The binder covers a largely helical surface of dCMP deaminase from Nitrososphaerota, where a hydrophobic patch rich in methionine and isoleucine is bordered by polar side chains and loops.

Target sequence: MGFERPGWDEYFMLQAELAKLRSNCISRKVGAVIARGHRQIATGYNGTPPGARNCYEGGCQRCADRMAGRVEPGEDLSRCLCSHAEANAIMHCAILGIEAGRGGDLYTTYAPCLECTKMAITIGIRRFVCLERYPEDDQGLAEGAGITIEMLDRSAISRWAASIGGV

The starting design is a 69-residue minibinder that lays its second and third helices across this patch.

Starting sequence: GLDEIPEERKERNRQKPGMEEKAREFFGDAAERMVEIAKSYGEYLGISEERAREIFEQMAENAIDRVLN

Co-folded model of the target and the binder:
């Protein structure tokens, strides 16, 4: 086999890495892509919504209160303007009337948190493909819902990304 | 074998009510969170809170139906 190209999972993870570049979160950047039938149907990155001041510029008062210790974890979430990359991708699917169900795949540069996992199950995502995760990540909820979880090798993704710039 | 009492009283009561309640809590929580995210986008998404709620609550009902049926 003398011809090389990224596989479908690598291809969509490269797109998630590209989406990650738009994140306005200083501490961690995350990108996500939803694909079905070898077609990208949604992308997302974490941060404040369009038109809002960036989170790193003070655009979310709830996050500022959290950093100052005035709000406990989980408090006042309705004031929080920051959204996860996965949630934003899922939102675009749902709002555009595009249901992921029947085999939609979620590609994310970090494994989804519990809340985003619930959202993904709700819209019918069947498979997670992740680049990073916490070492002791609890995958029981996704597995119990019949979601398969696969990890990709970051070095393979980095190799493909380098080829974009070297041509 | 659960034939000693009527199946509809024993099996359905133990399985459906408990599972339905858990499914409704699970998917209802997810729908509410998605509505909150839509509210933070405001006019940039071009939908009202009411419309977003309709969409996500319907998706939750569909998910509940998939689990129970």
């Amino acid at each position: 086999m003398g011809f090389e190209r990224p596989g479908w999972d690598e291809y969509f993870m490269l797109q998630a890495e590209l989406a990650k570049l738009r994140s306005n979160c200083i501490s961690r950047k995350v990108g996500a892509v939803i694909a079905r039938g070898h077609r990208q149907i949604a992308t997302g990155y974490n941060g404040t919504p369009p038109g809002a001041r960036n989170c790193y510029e003070g655009g979310c008062q709830r996050c500022a209160d959290r950093m100052a210790g005035r709000v406990e974890p989980g408090e006042d979430l309705s004031r929080c303007l920051c959204s996860h990359a996965e949630a934003n991708a899922i939102m675009h699917c749902a709002i555009l009337g595009i249901e992921a169900g029947r085999g939609g795949d979620l590609y994310t540069t970090y494994a989804p948190c519990l809340e985003c996992t619930k959202m993904a199950i709700t819209i019918g995502i069947r498979r997670f493909v992740c680049l990073e995760r916490y070492p002791e990540d609890d995958q029981g909820l996704a597995e119990g819902a019949g979601i398969t979880i696969e990890m990709l090798d970051r070095s393979a993704i980095s190799r493909w990304a380098a080829s974009i710039g070297g041509v | 074998g659960l034939d000693e009492i009527p199946e509809e009283r024993k099996e359905r009561n133990r399985q459906k009510p408990g599972m339905e309640e858990k499914a409704r809590e699970f998917f209802g929580d997810a729908a509410e969170r998605m509505v909150e995210i839509a509210k933070s986008y405001g006019e940039y998404l071009g939908i009202s809170e009411e419309r977003a709620r309709e969409i996500f609550e319907q998706m939750a009902e569909n998910a509940i139906d998939r689990v129970l049926n």

All structures and outcomes here are computed rather than measured, with each effect judged by comparing predicted interfaces. Every design is built on and compared with the reference, meaning the best design so far. Residues belong to the binder unless marked as the target's.

The first design combines A30L, R33V and M34F in helix 2. A30 touches target K118, R33 forms a salt bridge with target E115, and M34 lies against target M119, T122 and I123. The predicted affinity trails that of the reference. No reliable binding pose emerges; crowding and loss of the charge pair are both plausible causes.

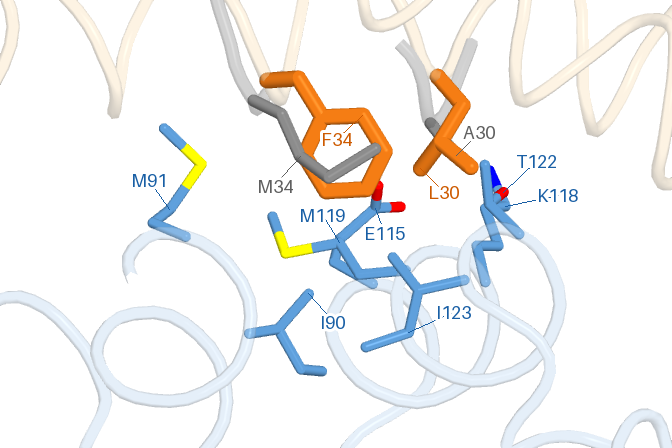
M34F and A30L near target K118, M119 and T122, with old side chains gray, new ones orange and target residues blue. Throughout, dashed lines are the polar contacts of just the one model drawn; the text counts only contacts that most of the models share.

In helix 3, I55M alters a contact with target A94, and R66L replaces a hydrogen bond donor to the backbone of target T122. Together they are predicted to compromise affinity. The binder's placement becomes uncertain, perhaps because leucine's side chain cannot make that bond.

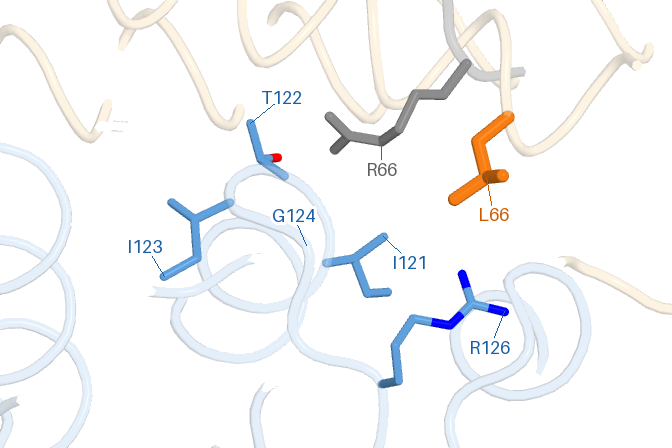
R66L beside target I121, T122 and R126.

Y41F changes a helix 2 tyrosine that rests on target P50 and hydrogen-bonds to target N88. The variant is expected to lose affinity, and its pose is unresolved. Since only the hydroxyl is removed, a polar anchor here probably matters.

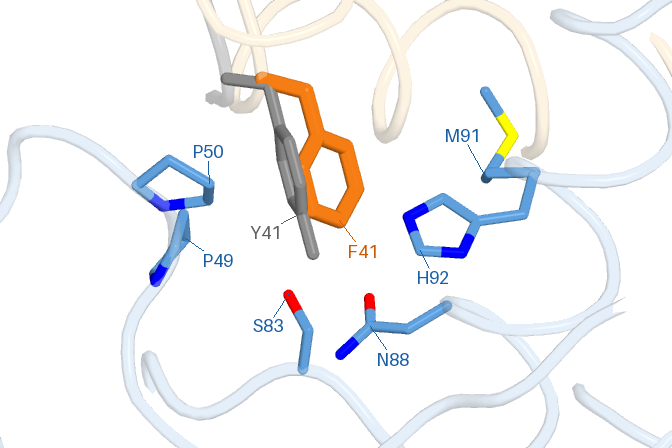
Y41F near target P50 and N88.

R33N, M59L and A63H replace residues that meet target E115, A94 and T122, respectively. In summary, the prediction is a setback. Without a dependable model of the complex, the three effects cannot be separated.

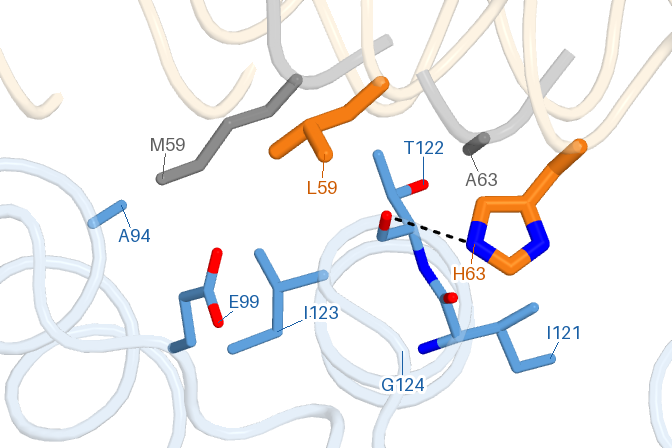
M59L and A63H near target A94 and T122.

F27L changes a helix 2 ring lying against target I121 and T122. This binder is predicted to underperform the reference. Its contacts are uncertain, but leucine may be too small to cover the same surface.

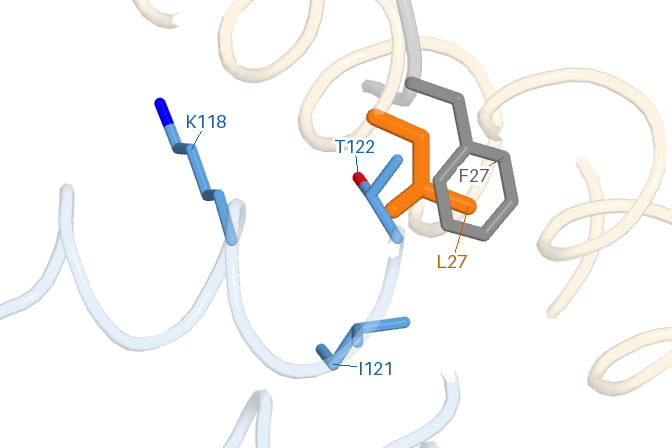
F27L beside target I121 and T122.

A63F enlarges a helix 3 alanine that sits against target T122. The computed affinity falls below that of the reference. No convincing pose is found, possibly because the ring has too little room.

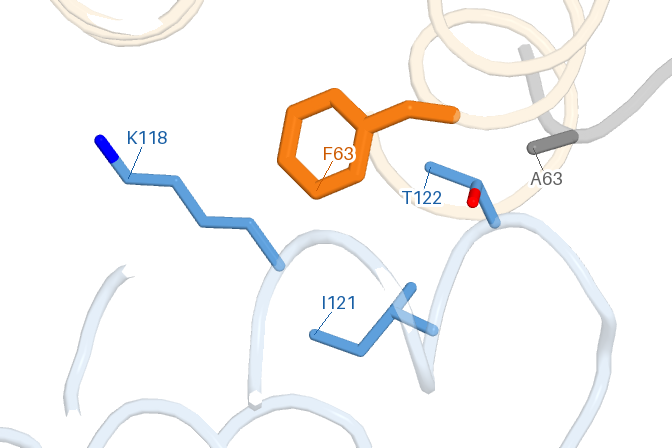
A63F facing target I121 and T122.

The next design joins I37V, Y41S and F56Q. I37 touches target M91 and M119, Y41 bonds to target N88, and F56 covers target M91, A94 and I95. The substitutions weaken predicted binding and leave the pose in doubt. Reduced hydrophobic coverage and loss of the polar anchor may both contribute.

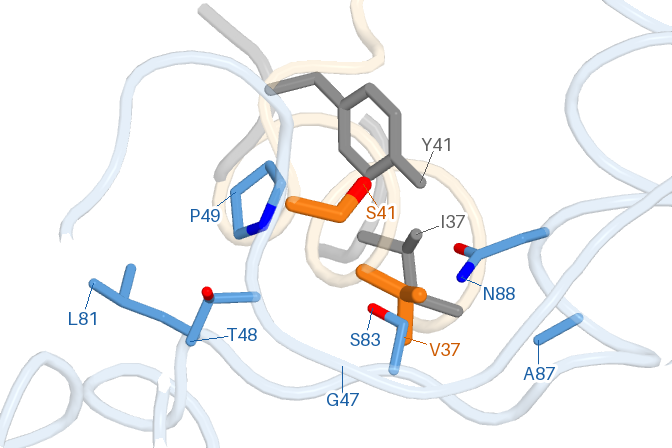
Y41S and I37V, laid onto the reference pose, near target P49, A87 and N88.

Y41R puts arginine in place of the tyrosine that meets target P50 and N88. The variant is expected to keep about the same affinity, and the reference stands. R41 touches target P49 and hydrogen-bonds to the backbone of target L81, suggesting that one polar anchor can replace another.

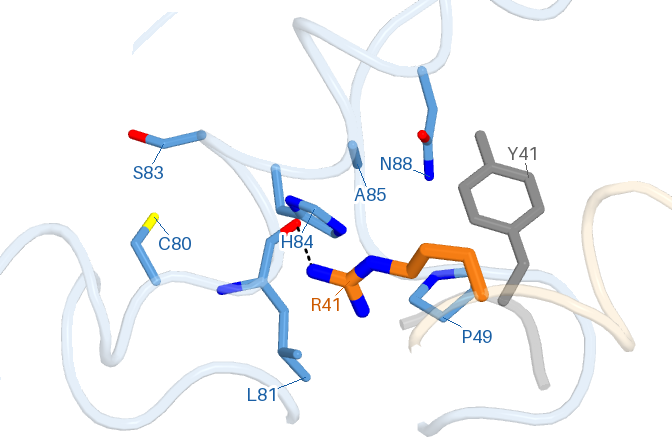
Y41R among target P49, L81 and N88.

L2E, M19F and M59I come together. L2 and M19 have no consistent target contact, while M59 in helix 3 touches target A94. The predicted result is a large improvement, and this design becomes the reference. I59 reaches target A94, I98, T122 and I123, whereas E2 only grazes target G103 and F19 finds no steady partner. Q58 gains contact with target I98, N62 bonds to target E99, and A30 shifts from target K118 to T122. A better fit of branched isoleucine in the hydrophobic patch is a plausible explanation, though no design isolates it.

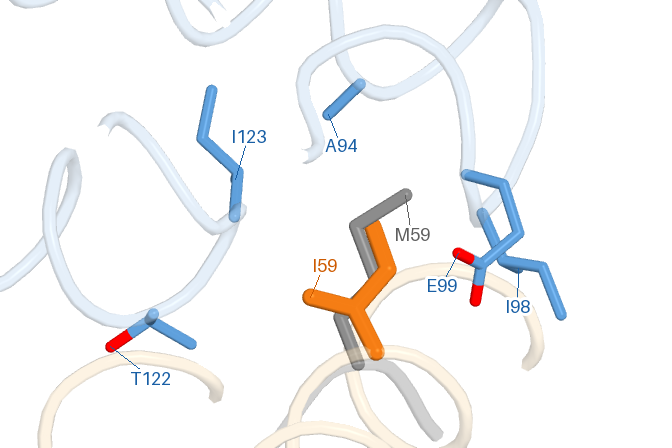
M59I among target A94, I98, T122 and I123.

D3T, Y41F and Q58E act on separate regions. D3 makes a backbone hydrogen bond with target R126, Y41 bonds to target N88, and Q58 leans on target I98. This binder is predicted to fall far short of the reference and cannot be placed reliably. That agrees with Y41F alone, although the other substitutions may add to the loss.

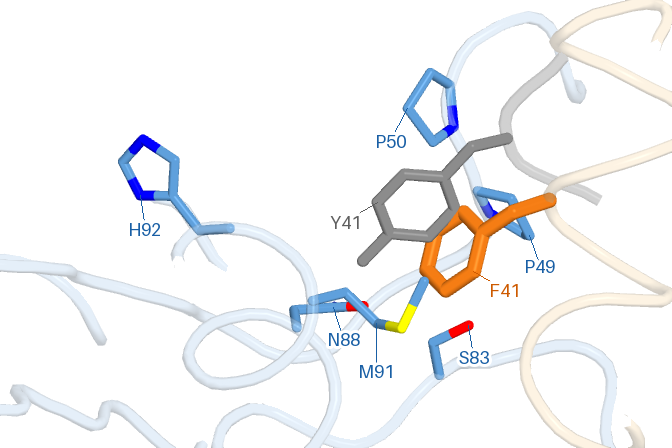
Y41F beside target P50, N88 and M91.

R9Q changes a helix 1 arginine that only skims target G144, A145 and G146. The modelled affinity exceeds that of the reference, so the substitution is carried forward. Q9 settles against target E143 and G144, E2 and E4 gain backbone hydrogen bonds with target R126, and I5 meets target A145. The shorter, neutral side chain may let the binder's N-terminal segment lie closer.

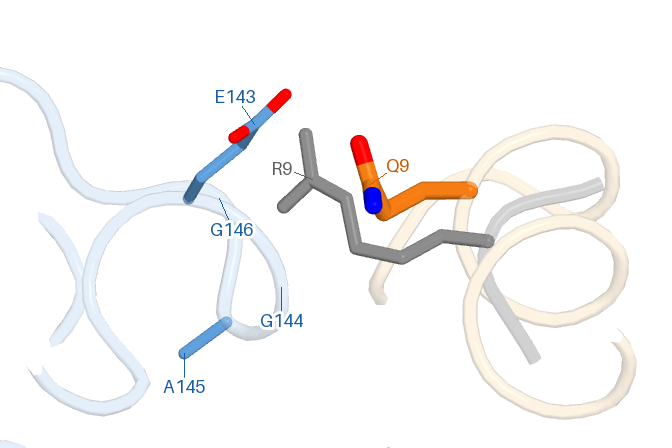
R9Q beside target E143, G144 and A145.

F27I, D29F and L45Q all lie in helix 2. F27 contacts target I121, T122 and L141, D29 brushes target K118, and L45 touches target I95. The set severely compromises predicted affinity. I27 keeps only a glancing contact with target T122, while F29 and Q45 retain their predecessors' partners. F19 loses target L141, F26 loses target I121, and E4 loses its bond to target R126. As with F27L, removing the ring is a likely cause.

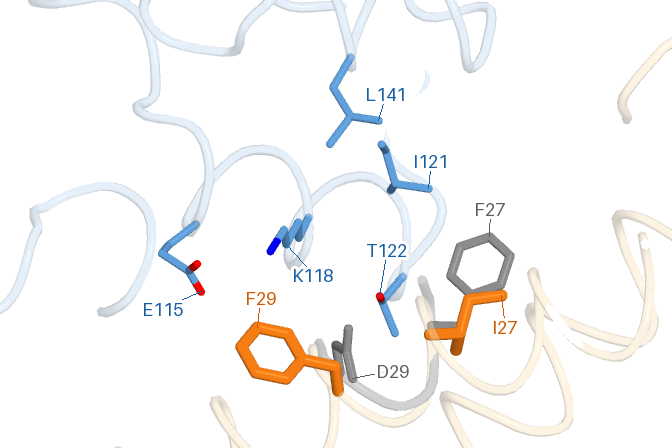
F27I and D29F near target K118, T122 and L141.

A30L, now alone, enlarges the alanine tucked against target M119 and T122. The variant is expected to lose much of its affinity. No trustworthy pose results, which suggests that leucine does not fit where the helices approach so closely.

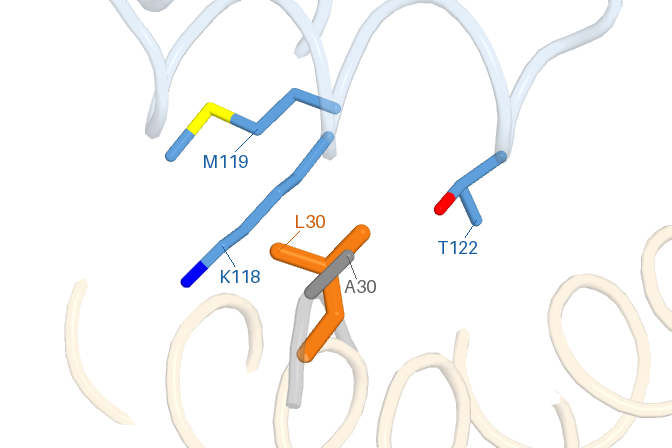
A30L facing target M119 and T122.

E2R and A30S change a loop residue with a backbone bond to target R126 and that same alanine. The prediction amounts to a neutral change, and neither is kept. R2 retains the bond and adds a salt bridge with target D105, but approaches the like charge of target R127, so these effects may cancel. S30 hydrogen-bonds to target T122 and seems small enough to fit.

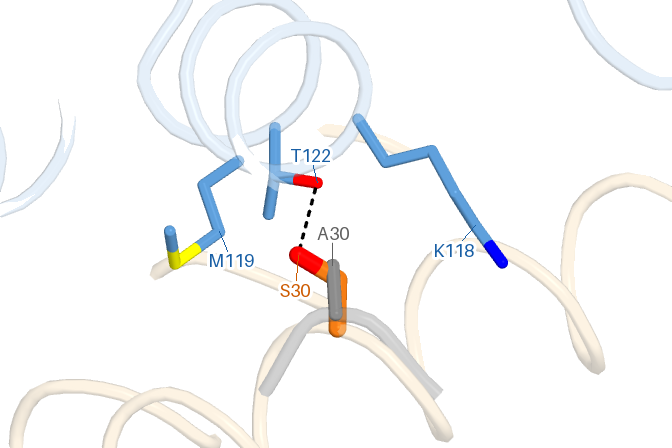
A30S beside target M119 and T122.

E4L, Y41N and N62K replace three polar partners. E4 pairs with target R102 and has a backbone bond with target R126, while Y41 and N62 bond to target N88 and E99, respectively. The binder is computed to underperform the reference. L4 rests on target R126, N41 only brushes target P49 and P50, and K62 forms a salt bridge with target E99. The new charge pair apparently cannot offset the lost bonds.

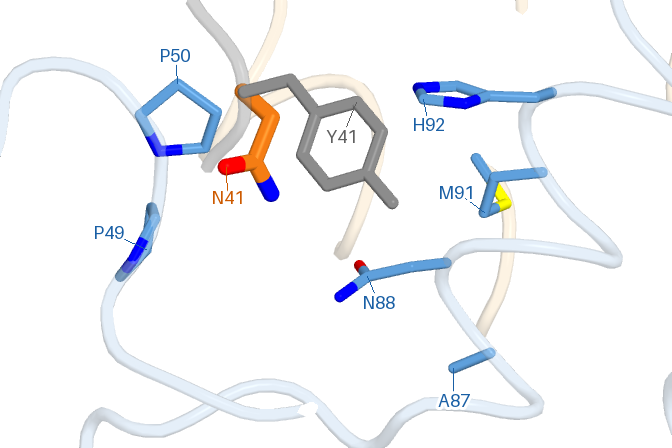
Y41N near target P49, P50 and N88.

K22F replaces a helix 2 lysine that hydrogen-bonds to the backbone of target Q139. The predicted affinity lags far behind that of the reference. F22 makes no lasting contact, and E4 loses its backbone bond with target R126. This edge may suit a flexible, polar side chain better than a rigid ring.

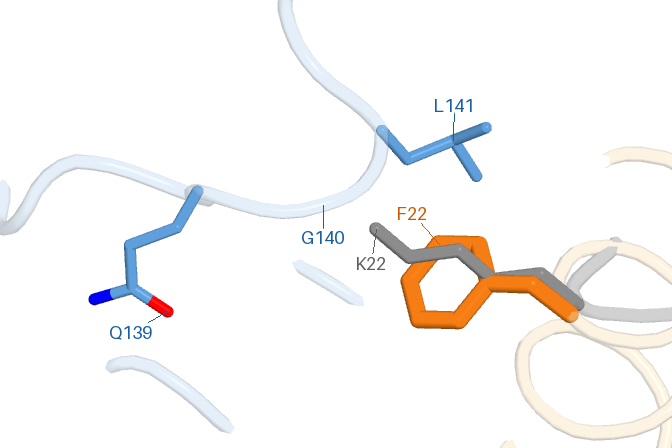
K22F near target Q139 and L141.

Y41N and L45Y lie one helical turn apart. Y41 touches target P50 and M91 and bonds to target N88, while L45 touches target I95. The pair boosts predicted affinity and becomes the reference. N41 makes little contact, but Y45 takes over the bond to target N88 and lies against target M91, H92 and I95. Y44 gains target H92, while M34 loses target T122. The tyrosine's role seems to have moved along the helix, which would explain why Y41N is tolerated here.

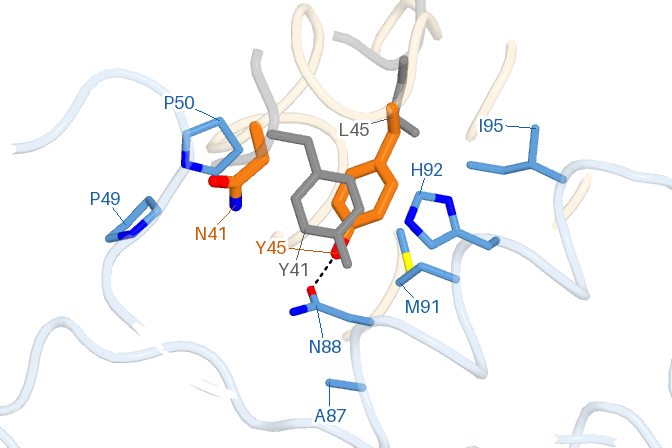
L45Y and Y41N near target N88, M91, H92 and I95.

F26L changes a helix 2 ring spanning target K118, I121, Q139 and L141, and A63E changes the alanine against target T122. The variant is expected to lose affinity sharply. L26 reaches only target K118 and L141, while E63 still touches target T122. D3 gains a salt bridge but loses a backbone bond with target R102, and R66 nears the like charge of target R126. Y45 loses target I95, and I59 loses target A94. Either the smaller leucine or the bulkier, charged glutamate could unsettle the packing.

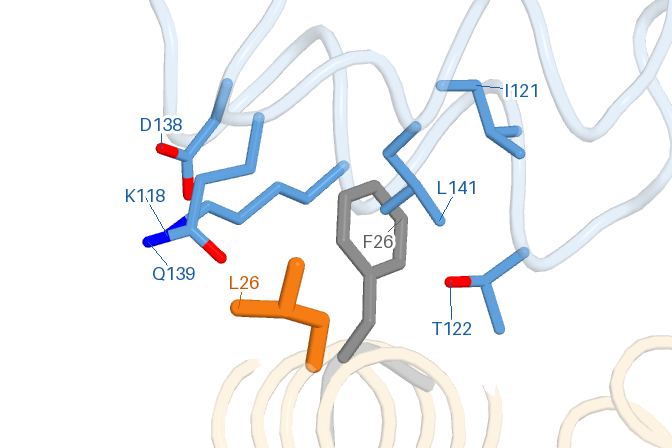
F26L among target K118, I121, Q139 and L141.

The best design overall carries L2E, R9Q, M19F, Y41N, L45Y and M59I. It has a confidently modelled interface and is predicted to bind far better than the starting design.

Final sequence: GEDEIPEEQKERNRQKPGFEEKAREFFGDAAERMVEIAKSNGEYYGISEERAREIFEQIAENAIDRVLN

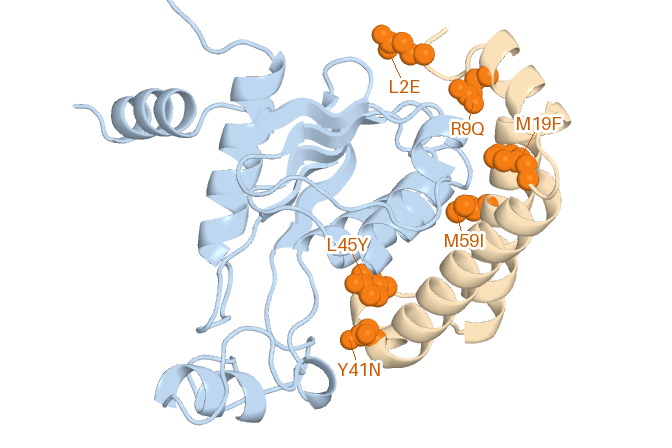
The final complex, with the target pale blue, the binder pale orange and side chains that differ from the start as orange spheres.

The predictions favor a hydrophobic center, with M34, I37, F56 and I59 covering target M91, A94, I95, I98, M119 and I123, and aromatic rings at 26 and 27 over target I121 and L141. They favor a polar anchor near target N88, best supplied here by Y45 alongside N41. Positions facing target T122 at close range do best when small: alanine or serine at 30, and alanine at 63.

Around the rim, the preferred design has glutamine at 9, lysine at 22 and an N-terminal loop held against target R102 and R126. It also keeps R33, N62 and R66 as polar partners, although their individual contributions are untested. The predictions argue against bulk at 30 or 63, aliphatic replacements for the rings at 26 and 27, phenylalanine at 22, and removing the bond to target N88 without supplying another anchor nearby.